Student: What is the target, and where does the binder sit on it?

Tutor: It is a bacterial molybdenum cofactor guanylyltransferase. A three-helix minibinder is modelled against its C-terminal helix and nearby loops, including a stretch near the N-terminus.

Student: Here is the target sequence: MEMNFDTEFGGAVLAGGTSTRMGSNKALIEINGEPMVSKVAGSLNRAGVMNLKIVGGDSKAFTFLGHECLADEYPGEGPLGGIITALNYFKNKGKKHVLVVACDLPNISTDLISKMVENSLKNPKSVVVPLVEGHLQWMHVLWPTGVLSTLLKSFSNGVRAPWRASKDLPLLRIEGIDPQVLFDVDRPEDLTQVL

And the starting binder: MSEEQRELSRQAEALIAAYTALADWALERGIDLWDALMPIAQALIATFQRLEPETRRRYIERFKEWRDGRRRRRRARRARR

A model of the two together, with the target as the first chain:
Amino acid sequence: MEMNFDTEFGGAVLAGGTSTRMGSNKALIEINGEPMVSKVAGSLNRAGVMNLKIVGGDSKAFTFLGHECLADEYPGEGPLGGIITALNYFKNKGKKHVLVVACDLPNISTDLISKMVENSLKNPKSVVVPLVEGHLQWMHVLWPTGVLSTLLKSFSNGVRAPWRASKDLPLLRIEGIDPQVLFDVDRPEDLTQVL
Amino acid sequence: MSEEQRELSRQAEALIAAYTALADWALERGIDLWDALMPIAQALIATFQRLEPETRRRYIERFKEWRDGRRRRRRARRARR
């Protein structure tokens, strides 16, 4: 029986990427006096994921806020590079699972994370991914570290989309999720989500 | 309503107008102006947090009307393609 989630799980918040429409500074938008990146990181901590790294972005700002950071090993190559960076780091630390989430999900919930953790423990080889309104949520995924070699091989062959790199991996879909939990802050009009 | 809440309401009105006008201007031109929008967004968030809940809800609904207008315009442009 697994009694301590910290010995099995790492967590990563992806804060890098030139592909964000709102630019790199959106991770620092304050919601109730707290930077969005910190709010996301706090949600992981409250769900029991205590070994946490912010991947990419303005590492000086994040370090000043008290967060531990990893440099993205594949800068400018999209979110799959950040996922690989996190998986490599935590696999080397002996973690068997890594929850990887985007920094722009201010409403993520401990209930969803706990449900994903429970399912990953029951199905330890499966990539655990939320399904919301018919769409898999690839920016909030619990990855087994055992899939790292598959993702690296896909990446070396030019694949950059996480869903494509995962096409032959076992997937476990988490359903019944309130869409508000995974709403992202992407466009200027999305500000309503944080007012 | 206290004097502080009246001042916060005036600030909210001004910030909504500034944010939506600049966002509309940038979106019509395909320009990414998030660095300019971010200070206004931050001020708007801070002001809304200090408003009484009922007043805050009213301003959120007005902001949502603007958001919905943006979404309709985006859909109309895509339909013409």

How should I read the outcomes?

Tutor: Every structure, and every rise, fall or lack of change in affinity, is computed rather than measured. Each mutant is compared with the working design, the best so far.

Student: What does I45K, in helix 2, do?

Tutor: Predicted affinity decreases sharply. Ile45 rests against the target's Ile29, Leu191 and Val194, whereas the lysine mutant cannot be placed reliably. Burying a charge in that hydrophobic patch is probably too costly.

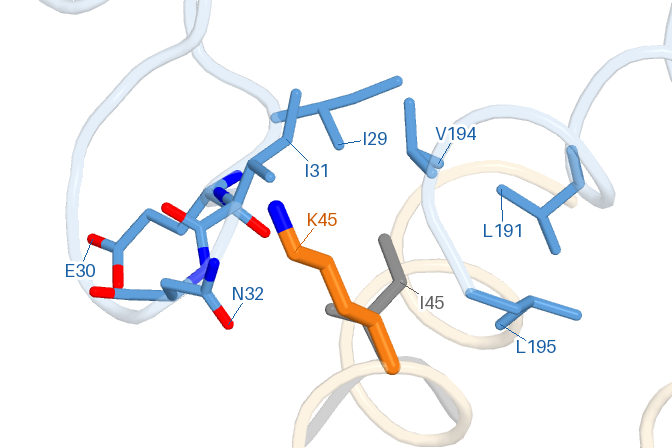
I45K overlaid on the earlier pose, with the old side chain gray, the new one orange and target residues, including Ile29, Leu191 and Val194, blue. These views use one predicted model apiece and draw its polar contacts as dashes; a bond that most other predictions lack is treated as absent in the text.

Student: And F48L, a turn further along?

Tutor: It increases predicted affinity and joins the working design. Both side chains touch the target's Leu195, but the pose shifts, perhaps because leucine is smaller. Binder Tyr19 trades its hydrogen bond to the target's Pro188 backbone for bonds to Glu189, while binder Asp35 loses its bond to target Asn25.

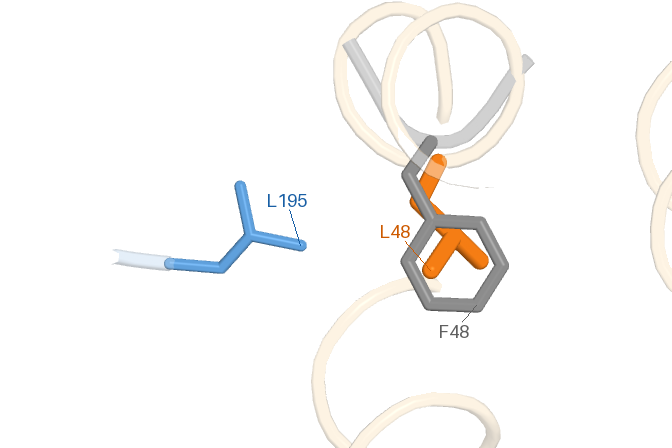
F48L beside target Leu195, with the old binder overlaid on the new pose.

Student: What about Y19M+R81T?

Tutor: Predicted affinity decreases steeply, and no dependable pose emerges. Tyr19, in helix 1, lies against the target's Pro188 and hydrogen-bonds to Glu189, while the binder's terminal Arg81 has no lasting contact. Losing tyrosine is the likelier cause, though the pair cannot establish that.

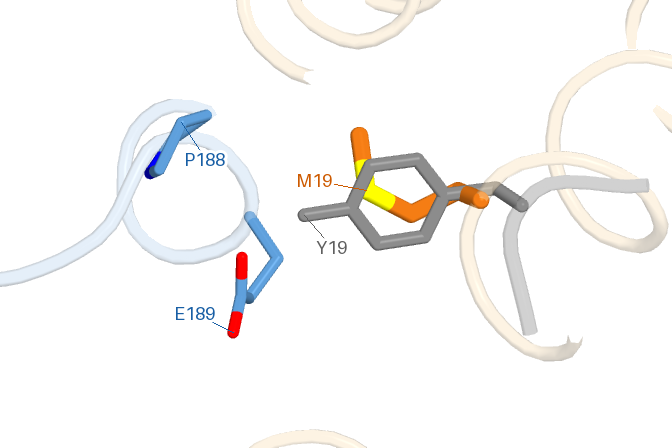
Y19M with target Pro188 and Glu189.

Student: How does K64R, in helix 3, fare?

Tutor: Predicted affinity is about the same, so Lys64 stays. Lysine only grazes the target, whereas arginine hydrogen-bonds to its Gln193 and Thr192 backbone. Binder Arg67 meanwhile exchanges a bond to Thr192 for a salt bridge with target Asp190, and the changes may balance.

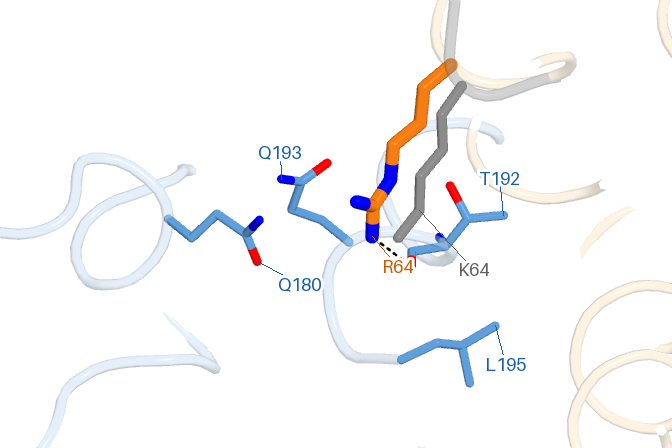
K64R near target Thr192, Gln193 and Leu195.

Student: What happens with W34D+R67Q?

Tutor: There is little change in predicted affinity, and neither is kept. In helix 2, Trp34 covers the target's Arg21, Ile29, Arg187 and Pro188; aspartate retains Pro188 and pairs with Arg187, but approaches the like-charged Glu189. Gln67 preserves hydrogen bonds to target Thr192 and Gln193 and adds one to the Glu189 backbone. Binder Arg71 and Arg74 lose salt bridges, possibly cancelling the gains.

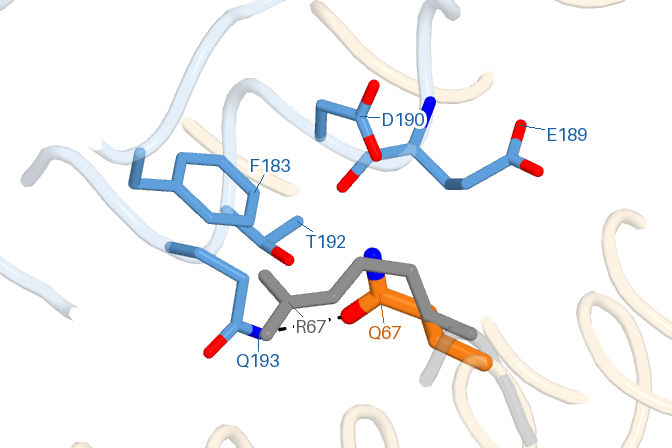
R67Q among target Glu189, Thr192 and Gln193.

Student: And Y19F?

Tutor: A large decrease in predicted affinity follows. Phenylalanine still meets the target's Pro188 and Glu189, but lacks the hydroxyl that bonds to Glu189's backbone and side chain. That suggests the ring alone is insufficient.

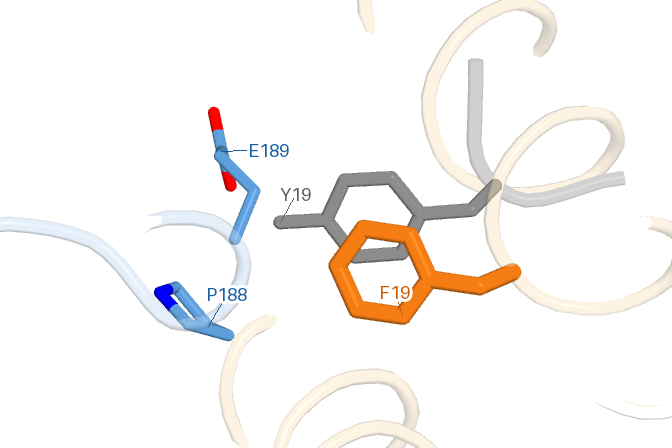
Y19F beside target Pro188 and Glu189.

Student: What does Y19R give?

Tutor: Predicted affinity again decreases greatly, leaving the binder's placement uncertain. Arginine could in principle pair with the target's Glu189, but apparently cannot replace a hydroxyl held in position by a rigid ring.

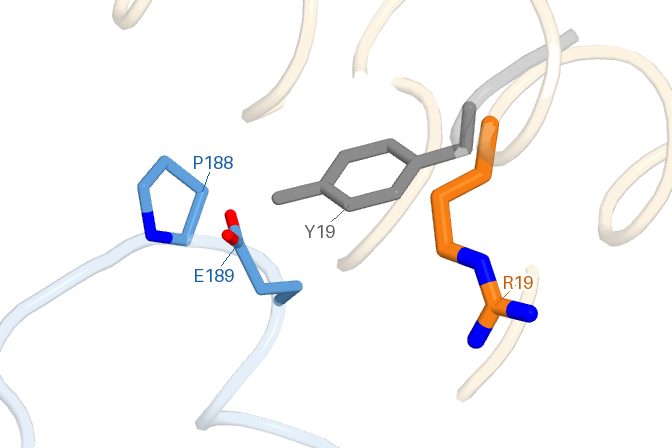
Y19R with target Pro188 and Glu189.

Student: How about D32I+W34I?

Tutor: This pair decreases predicted affinity heavily, with no trustworthy pose. It removes the salt bridge from the binder's loop residue Asp32 to target Arg187, along with Trp34's broad packing surface. Either loss, or both, could be responsible.

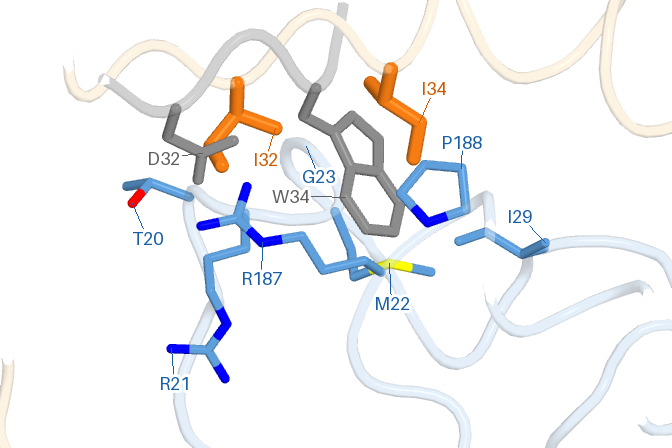
D32I+W34I near target Arg21, Ile29, Arg187 and Pro188.

Student: What is the effect of R71M, in helix 3?

Tutor: Predicted affinity decreases. Arg71 leans on the target's Phe183, forms salt bridges with Asp184 and Asp190, and bonds to the Asp184 backbone. Methionine makes no persistent contact, so those interactions seem useful in this working design.

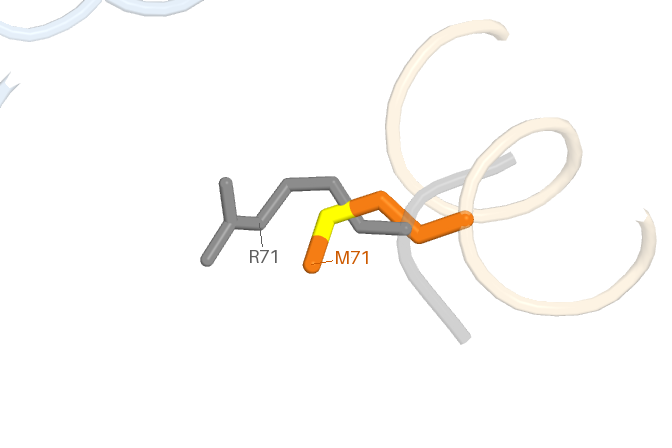
R71M, with the old binder overlaid on the new pose and no target residue near enough to draw.

Student: And A41Q+F63N, across helices 2 and 3?

Tutor: Predicted affinity holds roughly level, and the pair is set aside. Gln41 keeps alanine's contact with target Pro188 and reaches Glu189. Asn63 replaces phenylalanine's packing against target Glu189 with hydrogen bonds to Thr192 and Gln193. Binder Leu48 and Gln49 lose touch with target Leu195, which may offset those additions.

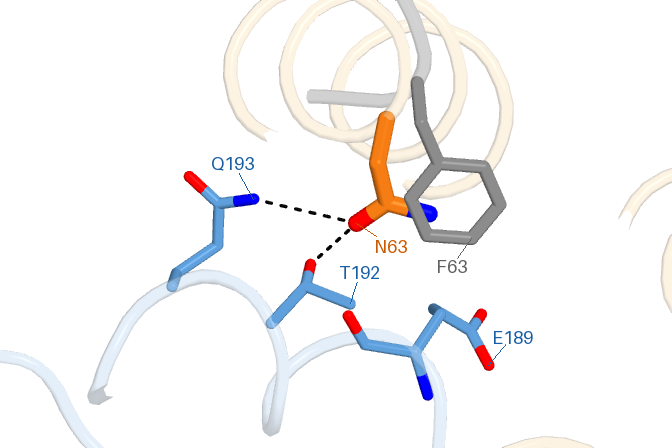
F63N with target Glu189, Thr192 and Gln193.

Student: What does I45V do?

Tutor: Predicted affinity increases, and Val45 is carried forward. Like isoleucine, it nestles against the target's Leu191, Thr192 and Leu195. Its smaller size may let helix 2 settle better: binder Leu44 and Leu48 now reach Thr192, and binder Gln42 hydrogen-bonds to the target's Glu30 backbone.

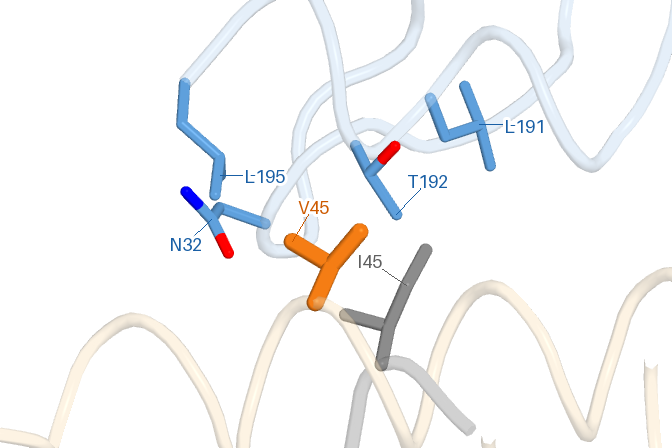
I45V among target Leu191, Thr192 and Leu195.

Student: What about R74K, late in helix 3?

Tutor: It leaves predicted affinity essentially unchanged, so Arg74 remains. Arginine sits near the target's like-charged Arg187, while lysine has no stable contact. Any repulsion relieved appears minor.

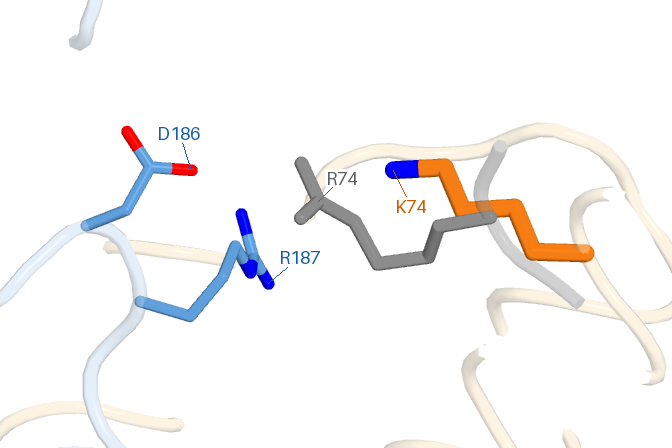
R74K near target Asp186 and Arg187.

Student: And R56E, earlier in that helix?

Tutor: Here predicted affinity decreases. Both residues merely brush the target's Leu195, and binder Leu48 loses contact with target Thr192. These contacts do not clearly explain the result.

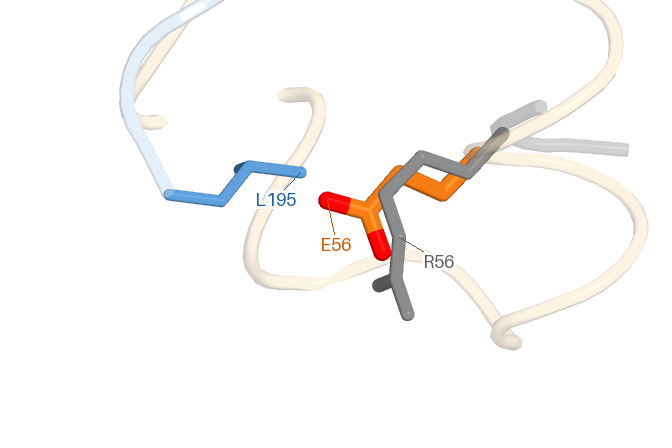
R56E beside target Leu195.

Student: How does R74E compare?

Tutor: Predicted affinity hardly moves, and the mutation is not retained. Glutamate turns the like-charge encounter with target Arg187 into a salt bridge, but binder Asp32 loses its own bridge to that residue, and binder Gln42 its backbone bond to target Glu30. Arg187 may simply be changing partners.

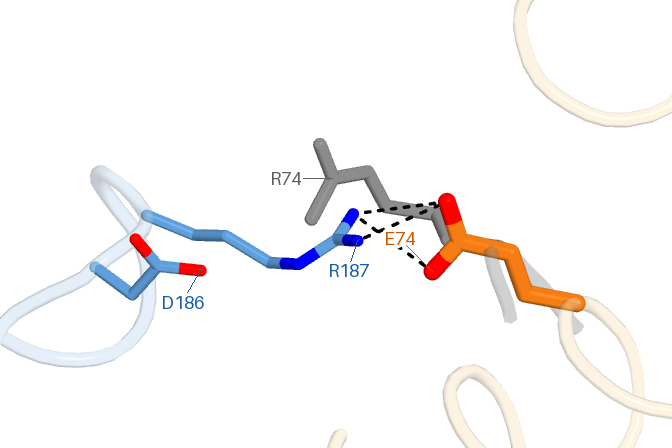
R74E with target Asp186 and Arg187.

Student: What comes of R71N?

Tutor: The effect on predicted affinity is neutral, and Arg71 stays. In this working design, arginine only skims the target's Phe183 and Asp190, and asparagine only skims Glu189. Unlike R71M earlier, this mutation has no steady salt bridges to remove, which may explain the difference.

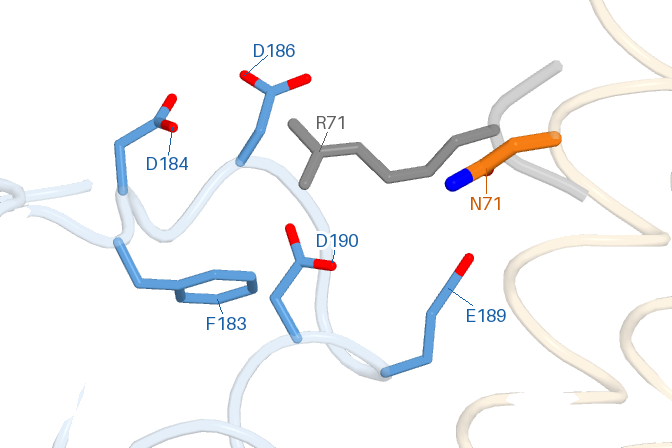
R71N near target Phe183, Glu189 and Asp190.

Student: And V45F?

Tutor: Predicted affinity decreases sharply. Phenylalanine touches the same target residues, Leu191, Thr192 and Leu195, but the contacts that binder Gln42, Leu44 and Leu48 gained with valine disappear. The bulky ring probably props helix 2 away.

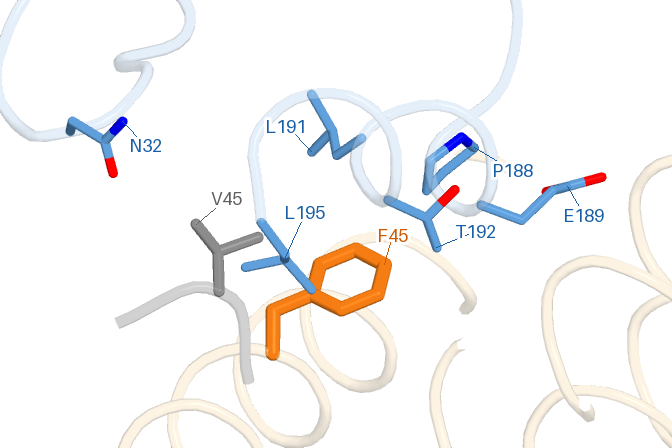
V45F among target Leu191, Thr192 and Leu195.

Student: What about I60V+R70F, both in helix 3?

Tutor: Together they increase predicted affinity, and both enter the working design. Val60 maintains isoleucine's contact with target Leu195. Arg70 pairs with target Glu189 but lies near the positive Arg187; phenylalanine rests against Glu189 without that repulsion. Elsewhere, binder Trp34 and Arg56 gain packing with target Arg21 and Leu195 respectively, while binder Asp32 loses its bridge to Arg187. Neither mutation can take sole credit.

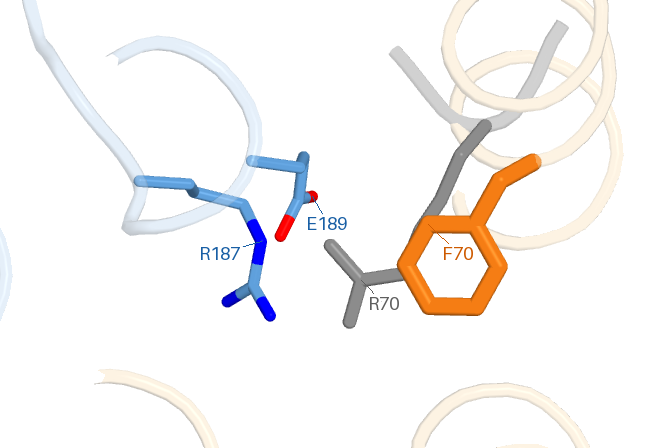
R70F beside target Arg187 and Glu189.

Student: What does F70K do?

Tutor: It decreases predicted affinity. Lysine restores both the salt bridge with target Glu189 and the positive charge near Arg187. With Val60 unchanged, this suggests that an uncharged ring suits the spot better than a cation.

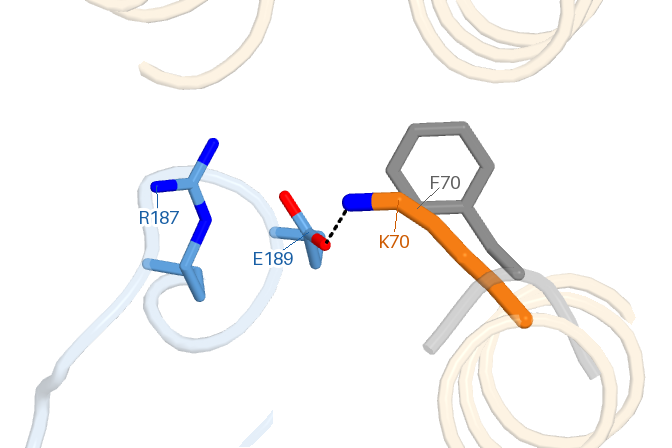
F70K beside target Arg187 and Glu189.

Student: Which design ranks highest overall?

Tutor: The one carrying I45V+F48L+I60V+R70F, with a confidently modelled interface and predicted affinity far above the start: MSEEQRELSRQAEALIAAYTALADWALERGIDLWDALMPIAQALVATLQRLEPETRRRYVERFKEWRDGFRRRRRARRARR

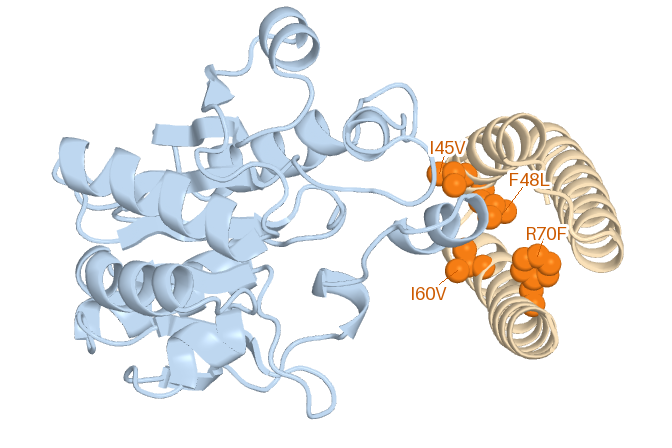
The whole complex, with the target pale blue, the binder pale orange and the side chains of I45V+F48L+I60V+R70F as orange spheres.

Student: So what does this target want from a binder?

Tutor: The predictions favor compact hydrophobic side chains against its Leu191, Thr192 and Leu195: valine at binder position 45 and leucine at 48, with Val60 alongside. They favor tyrosine at 19, whose ring meets target Pro188 and whose hydroxyl bonds to Glu189. Around these, binder Trp34 and Met38 cover target Ile29 and Pro188, while binder Phe63, Trp66 and Phe70 gather around Glu189, although 34 and 63 accept polar residues in paired mutations.

They disfavor lysine or a bulky ring at binder position 45, replacing Tyr19, glutamate at 56, lysine at 70, and isoleucines at 32 and 34 together. Arg71 seems worth keeping where it forms salt bridges. Extra hydrogen bonds or salt bridges at the edges bring little predicted gain when other contacts are lost in exchange.